The starting design was an 84-residue minibinder that laid its second helix, a strand and nearby loops against a sirohydrochlorin cobaltochelatase from Acidobacteriota. The target sequence may be just one domain of that enzyme.

Target: MSVKTAIIVFAHGSSVESANEAVRSVTAAVAQSGGFGLVETAFLELASPDLPEAVARVAGKGAVHVIVAPYFLTLGIHLQRDLPRIIADILRRHPGLRIEVTEPLDGHPALRDIVLDRVKKALEC

Starting binder: GEEEEEEEEELYRRFQRFKAYLIRRGILRYDEEKGYWVFDIKYQNLLLPLIQLVYEQDEYEIEFVDDEDEDENYIYFRLRRKQQ

Predicted complex (target, then binder):
Amino acid sequence: MSVKTAIIVFAHGSSVESANEAVRSVTAAVAQSGGFGLVETAFLELASPDLPEAVARVAGKGAVHVIVAPYFLTLGIHLQRDLPRIIADILRRHPGLRIEVTEPLDGHPALRDIVLDRVKKALEC
Amino acid sequence: GEEEEEEEEELYRRFQRFKAYLIRRGILRYDEEKGYWVFDIKYQNLLLPLIQLVYEQDEYEIEFVDDEDEDENYIYFRLRRKQQ
């Protein structure tokens, strides 16, 4: 994996810190399993870093390409409006940086398998 | 040099083709009276590539128009030439 590409796992953020730490654990697992050397977790609100700060961190470490992976089931109307503004502001501040945003989690077949697994385990008792 | 000019021309052509595609689909339109672009937020996944292409031109930046967001289903913006 190129040192110039960074992965940012982007979540909503919560005042419940254990929820934020759970997202950070996902980021760590993604980094380890995927072999990514430059990763960050970012939050929309209520936790640090936010997305602009996370991008600044990875850019400061040499990233020229950033893949933002939304850790959301879906993007609601407010985030659909806010995320483009956030990204545009980041691009204005970081000339030459490339940013891609992957699809959110909804629609991925793994979600069905996760839900089914949870249901099956409940039925076993 | 010549390679940089060819890259700039290709970036411009890609930007123009993508813009034309969005206009043809009814996703993007220019409001001549207001002097700004109108983007259908339902296609937000296409807005980010458009923003990226704008900044790859390295001539413009996006100015979002907040006073005209009466309809939350649309995003309103102008392209402003970057100041040196």
């Amino acid at each position: 994996m190129s040192v110039k590409t960074a992965i940012i796992v982007f979540a909503h953020g919560s005042s419940v810190e254990s929820a934020n730490e759970a997202v950070r654990s996902v980021t760590a697992a993604v980094a380890q399993s995927g072999g990514f050397g430059l990763v960050e977790t970012a939050f929309l609100e209520l936790a640090s870093p936010d997305l602009p700060e996370a991008v600044a961190r990875v850019a400061g470490k040499g990233a020229v390409h950033v893949i933002v992976a939304p850790y959301f089931l879906t993007l609601g109307i407010h985030l659909q409006r806010d995320l483009p503004r956030i990204i545009a502001d980041i691009l204005r501040r970081h000339p030459g940086l490339r940013i891609e945003v992957t699809e959110p989690l909804d629609g991925h077949p793994a979600l069905r398998d996760i839900v089914l697994d949870r249901v099956k385990k409940a039925l076993e008792c | 040099g010549e390679e940089e000019e060819e890259e700039e021309e290709e970036l411009y052509r890609r930007f123009q083709r993508f813009k034309a595609y969005l206009i043809r689909r009814g996703i993007l339109r220019y409001d001549e009276e207001k002097g700004y672009w109108v983007f259908d937020i339902k296609y937000q996944n296409l807005l980010l590539p458009l923003i990226q292409l704008v900044y790859e031109q390295d001539e413009y930046e996006i100015e979002f128009v907040d006073d005209e967001d009466e309809d939350e289903n649309y995003i309103y913006f102008r392209l402003r030439r970057k100041q040196q």

The binder's second helix ran along a helical surface of the target that included P84, I87, A88 and L91, and reached a neighboring strand at R98, I99 and V101. The binder's F64 lay against target R85 and A88, while its loops met I77, Q80, R81 and R85. Every structure and outcome here was computed, and nothing was measured. Each step applied replacements to the best design so far, which I call the parent.

The first step was L48H, in the second helix, where the leucine had rested on target P84, I87 and V101. The predicted call was better, and this became the parent. Histidine kept P84 and V101 and traded I87 for L83, so a flat ring may have suited this patch better than a branched chain.

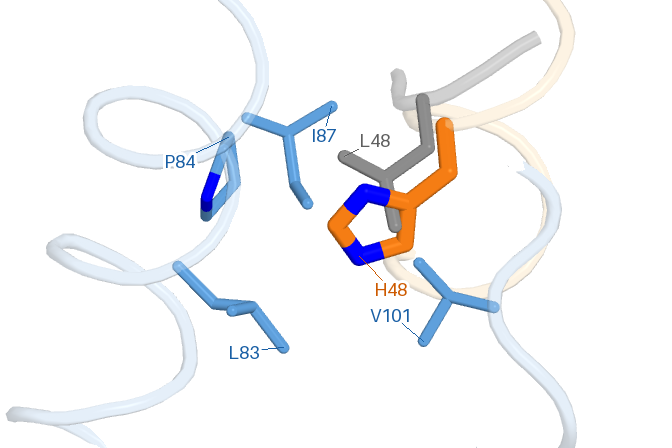
L48H beside target L83, P84, I87 and V101, with the old side chain in gray, the new one in orange and the target's residues in blue. Dashes in these pictures mark polar contacts in a single prediction; the description keeps to bonds found in a majority of the models.

Next came Q52N/Y55S/E56Q, along the same helix. Q52 had touched target L91 and R98 and hydrogen-bonded to the backbone of L97 and I99, Y55 had covered A88, L91 and R92, and E56 had grazed R98. The set was predicted to be unfavorable for binding and was dropped. N52 lost L91 and the L97 bond, S55 reached only L91, and Q56 stayed marginal. Trimming neighboring side chains together may have cost too much, despite a new backbone hydrogen bond from binder I62 to target R92.

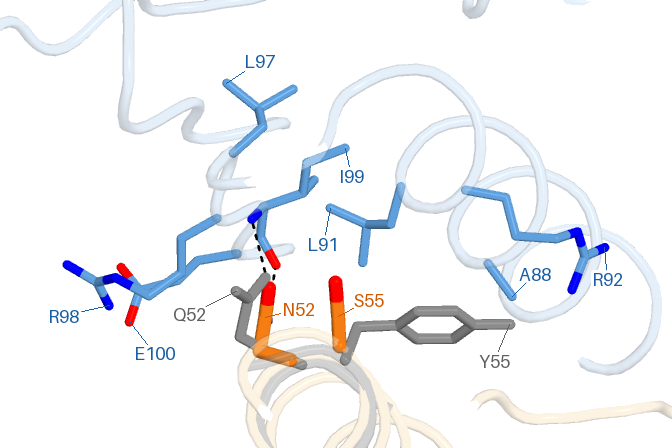
Q52N and Y55S with target A88, L91, R92 and L97 through E100.

In E2K/H48Y/Y60K, only H48 had been in regular contact with the target, at L83, P84 and V101. Compared with the parent, this binder showed a gain in predicted affinity, and all three replacements were kept. Y48 held the histidine's partners and recovered I87. The larger ring was the likeliest contributor, though the lysines, both off the interface, were not tested separately.

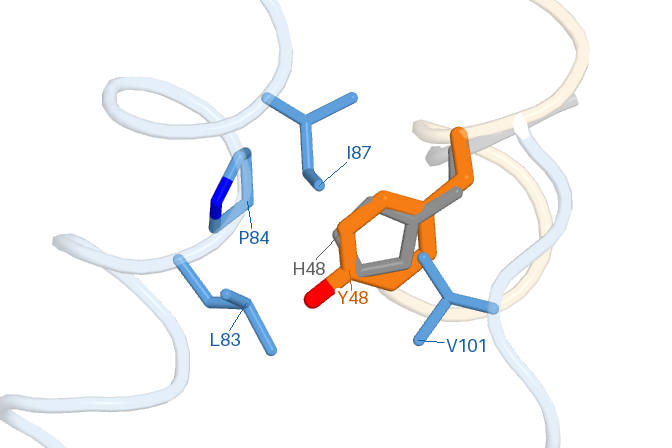
H48Y with target L83, P84, I87 and V101.

Q44L/I51L/Q52N stayed within the second helix. Q44 had touched target Q80, I51 had sat on P84 and A88, and Q52 had its contacts around L91 and L97 through I99. The combination produced tighter modelled binding and became the parent. L44 added P84 and L51 added I87, plausibly extending the nonpolar seal, while N52 kept R98 and the I99 backbone bond. Since Q52N had now appeared in both a loss and a gain, its own effect remained unclear.

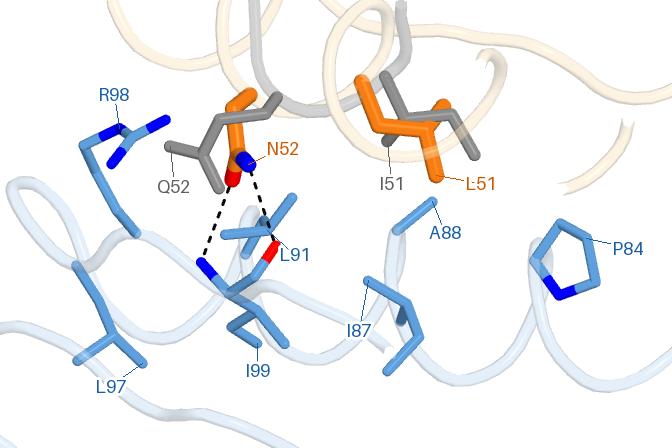
Q52N and I51L with target P84, I87, A88, L91 and L97 through I99.

The following step was Y55S/D58P/E72D. Y55 had spanned target A88, L91 and R92, D58 had been clear of the target, and loop residue E72 had touched I77 and made a backbone hydrogen bond to R81. Predicted binding was preserved, and the parent stayed. S55 kept only L91, D72 lost the hydrogen bond, and binder I41 came away from I77 and R81. That so much could go unpenalized hinted that the tyrosine was dispensable.

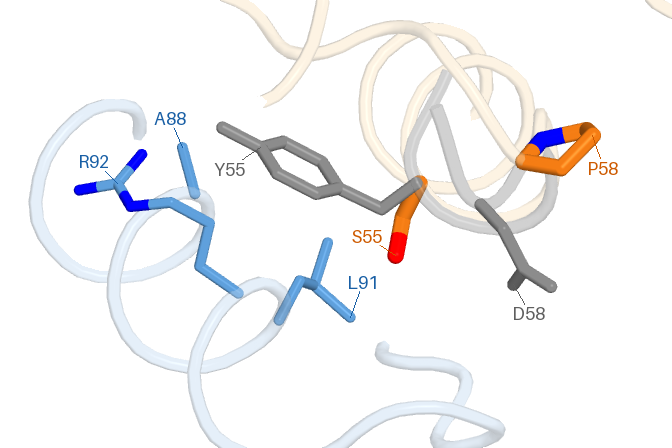
Y55S and D58P, with target A88, L91 and R92.

Y55F removed just the hydroxyl from the ring lying over target A88, L91 and R92. In predicted binding it was neither a gain nor a loss, and it was not kept. F55 had the same partners, while binder I62 gained a backbone bond to R92 and L51 lost A88. The hydroxyl apparently contributed little.

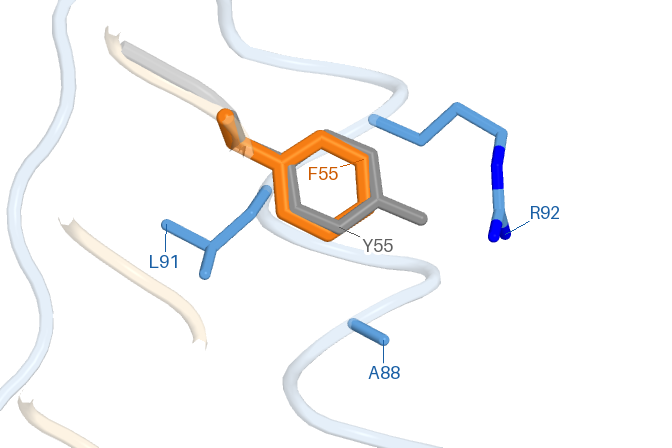
Y55F with target A88, L91 and R92.

L44M/E61L/E72K changed the leucine on target Q80 and P84, a strand glutamate that only brushed R92, and the loop glutamate at I77 and R81. The computed call was worse, so the parent stood. M44 kept the same partners, but L61 fell out of contact, K72 hardly reached its neighbors, and binder I41 lost I77. Putting a positive charge near target R81 may have unsettled the loop.

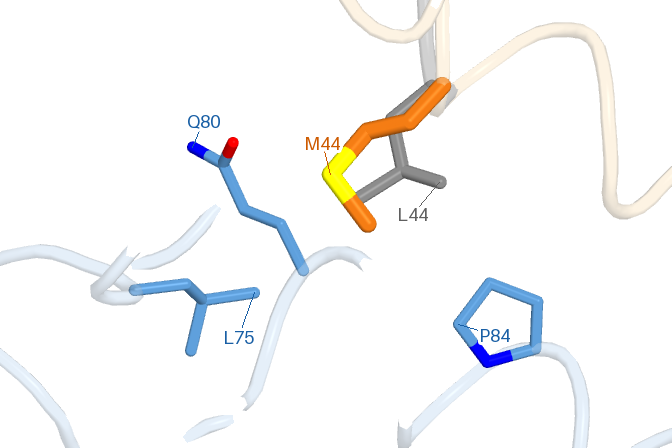
L44M with target L75, Q80 and P84.

L51F/E61F/E72F introduced phenylalanines where L51 had contacted target P84, I87 and A88, E61 had skimmed R92, and E72 had met I77 and R81. This was predicted to be unfavorable and was discarded. F61 and F72 both found target surface, and binder I75 reached P84. However, F51 lost I87, the backbone bond at 72 disappeared, and binder Y48 and I41 lost L83 and I77, respectively. The added bulk may have shifted the existing fit.

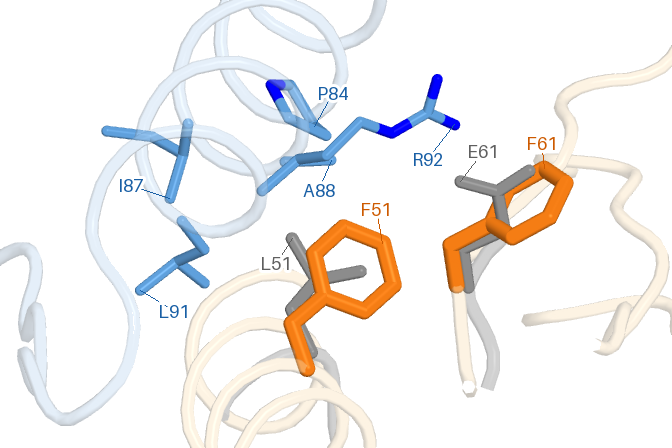
L51F and E61F with target P84, I87, A88, L91 and R92.

E61V tested that strand position alone, where the glutamate had made only glancing contact with target R92. The binder showed no real change in predicted affinity, and the parent remained. Valine was just as peripheral, suggesting that neither this charge nor this contact mattered much.

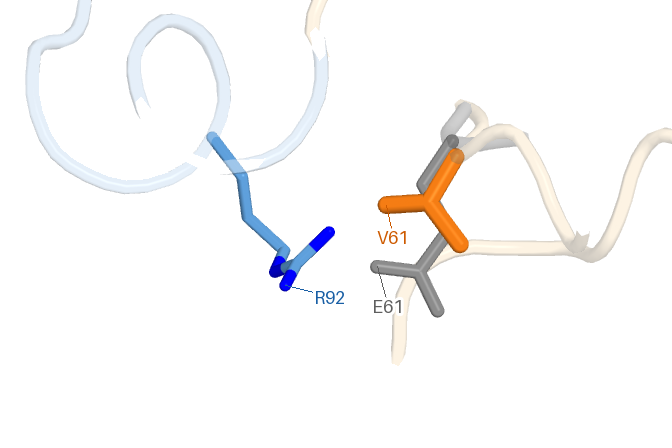
E61V with target R92.

Then came F64M/N73S/Y74D. In the parent, strand residue F64 lay across target P84, R85 and A88, N73 had no lasting contact, and Y74 hydrogen-bonded through its backbone to R81. The set produced far looser modelled binding and was rejected. D74 kept the backbone bond, but M64 lost A88, and binder L51, Y55 and E72 lost P84, A88 and I77, respectively. The phenyl ring may have supported the packing around it, although the other replacements could have shared the blame.

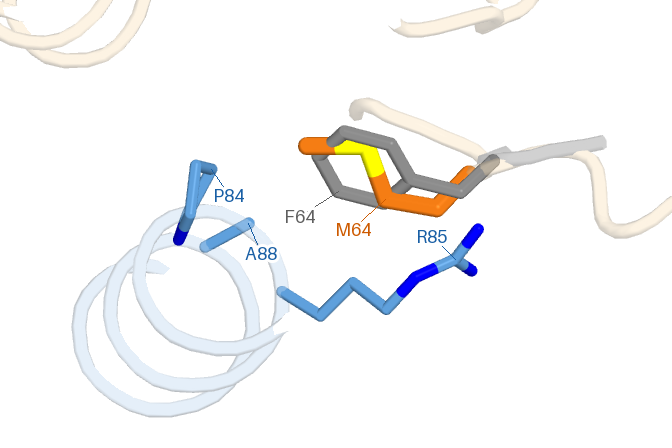
F64M with target P84, R85 and A88.

F64D, on its own, put an acid in place of the ring on target P84, R85 and A88. Predicted binding was greatly diminished, and the parent stayed. D64 formed a salt bridge with R85 but let go of P84 and A88, and binder Y48 lost L83. This pinned a large loss on position 64 alone: an ion pair apparently could not substitute for broad nonpolar cover.

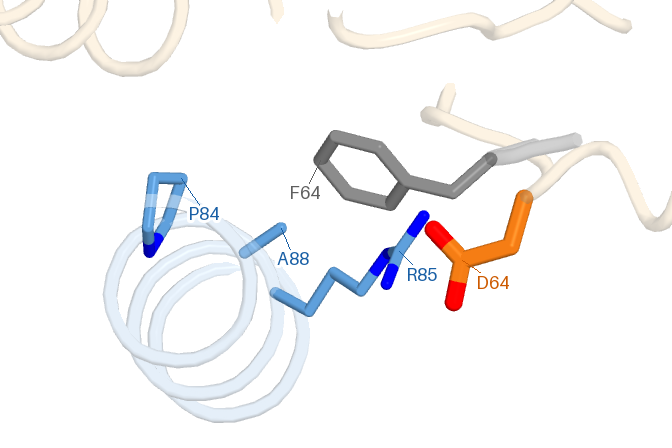
F64D with target P84, R85 and A88.

E61Q/F64G/Y74Q altered the glutamate at the edge of target R92, the ring over P84, R85 and A88, and the tyrosine whose backbone bonded to R81. In predicted binding it was a long way behind the parent and was dropped. The variant could not be placed reliably on the target, so its contacts were unknown. Glycine would leave a gap and tends to destabilize strands, making it the main suspect.

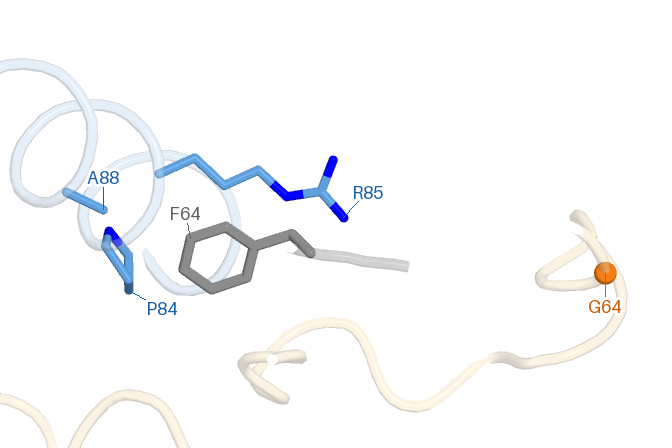
F64G, with the variant overlaid on the parent's pose, beside target P84, R85 and A88.

I41K/L51I/F64H involved a loop isoleucine touching target I77, Q80 and R81, the leucine on P84, I87 and A88, and again the phenylalanine on P84, R85 and A88. The predicted call was far worse, and nothing was kept. K41 retained only Q80, I51 lost I87, and H64 retained only R85. Binder L44 also left P84, and the backbone bonds from E72 and Y74 to R81 broke. A smaller, polar ring and a lysine near R81 could both have hurt.

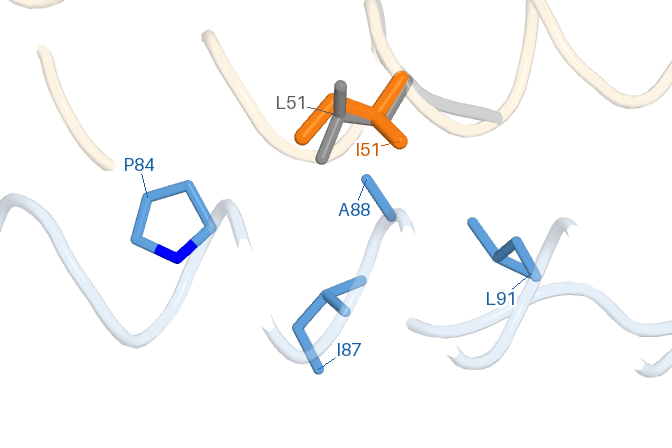
L51I with target P84, I87, A88 and L91.

In N52Y/F64L/Y74W, the outgoing residues were the asparagine at target R98 and I99, the phenylalanine at P84, R85 and A88, and the tyrosine backbone-bonded to R81. The set was predicted to be strongly unfavorable and was set aside. Y52 touched L97 and R98 but lost the I99 bond, L64 missed A88, and W74 kept its backbone bond. Binder L51 slid from P84 toward L91, while I41 and Y48 lost I77 and L83, respectively. Hydrophobicity alone may not have sufficed at 64, though the lost hydrogen bond clouded that reading.

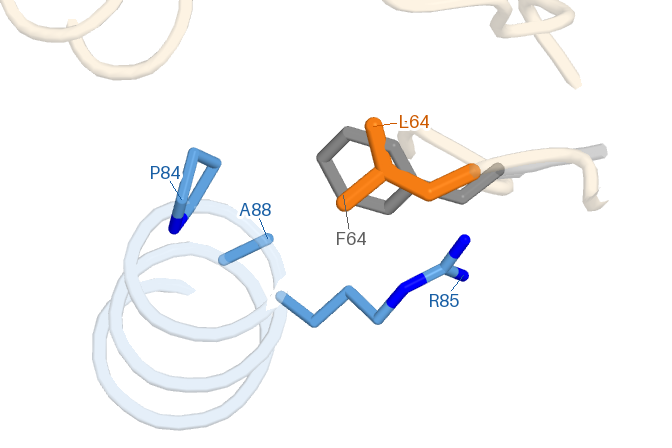
F64L with target P84, R85 and A88.

P49E/Y55A/E70D replaced a helix proline and a loop glutamate, neither regularly touching the target, along with the tyrosine over A88, L91 and R92. This binder showed a gain in predicted affinity and became the parent. E49 formed a salt bridge with target R98, D70 formed one with R81, and binder D71 gained a backbone bond to R81, while A55 kept only L91. The new charge pairs probably helped, and removing a proline may have steadied the helix, but no replacement was isolated.

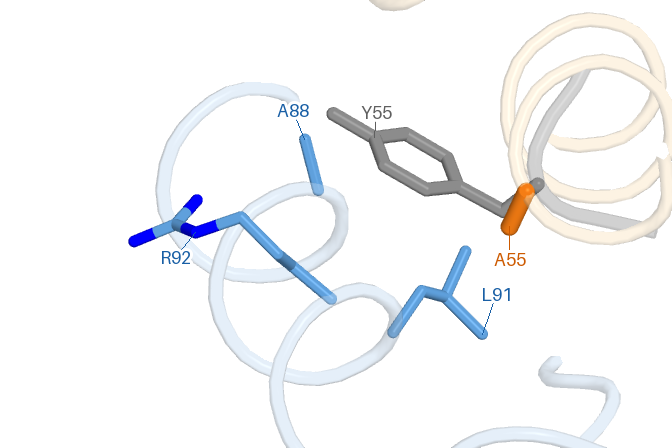
Y55A with target A88, L91 and R92.

L44I/A55M/Y76R changed the leucine on target Q80 and P84, the alanine on L91, and a strand tyrosine outside the interface. It produced looser modelled binding, so the parent was retained. M55 reached A88 and R92 as well as L91, and binder E61 and I62 engaged R92. Against that, I44 lost Q80, binder L51 lost A88, and the new R76 sat near target R81, whose bond to D71 disappeared. Repulsion between the arginines was a plausible cause.

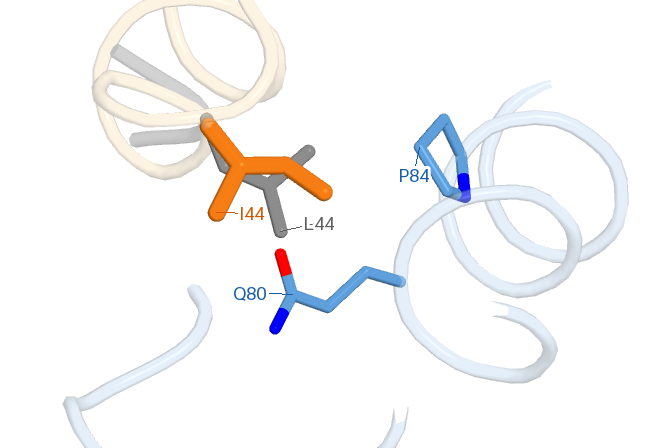
L44I with target Q80 and P84.

Y48L/D66Q/D70Y replaced the tyrosine on target L83, P84, I87 and V101 and the loop aspartates paired with R85 and R81. Predicted binding was sharply diminished, and the variant was dropped. L48 lost L83, Q66 only grazed R85, and Y70 lay against R81 without a salt bridge. Binder I41 and D71 also lost their hold on R81. Giving up the ring and the charge pairs together probably explained the size of the fall.

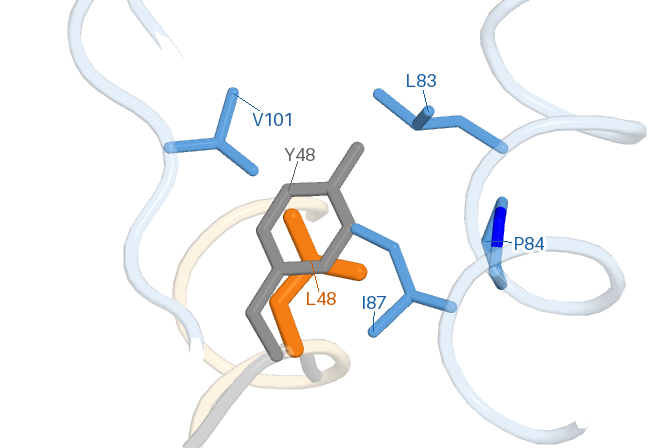
Y48L with target L83, P84, I87 and V101.

The best design overall was therefore the one reached with P49E/Y55A/E70D. It carried E2K/Q44L/L48Y/P49E/I51L/Q52N/Y55A/Y60K/E70D relative to the start, had a confidently modelled interface, and was predicted to bind far better.

Final binder: GKEEEEEEEELYRRFQRFKAYLIRRGILRYDEEKGYWVFDIKYLNLLYELLNLVAEQDEKEIEFVDDEDDDENYIYFRLRRKQQ

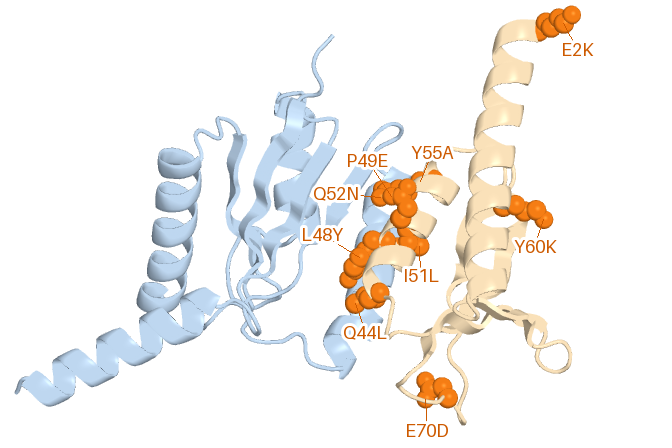
The final complex, with the target in pale blue, the binder in pale orange and side chains that differ from the start as orange spheres.

For this target, the predictions favored a nonpolar core around P84, ringed by acids facing its arginines. On the binder, that meant phenylalanine at 64 over target P84, R85 and A88, a ring at 48, with tyrosine spanning L83 to V101, and leucines at 44, 47 and 51. Every variant lacking F64 fared far worse. At the margins, the favored design had I41 against target I77, Q80 and R81, and a polar N52 bonding to the I99 backbone. Its E49 and E56 paired with target R98, D66 with R85, and D70 with R81, which also took backbone bonds from binder residues 71, 72 and 74. Binder positions 55 and 61 looked tolerant. The predictions argued against trading core cover for a salt bridge and, less firmly because those replacements came in groups, against extra bulk at 51, removing the loop acids, or placing positive charge near target R81.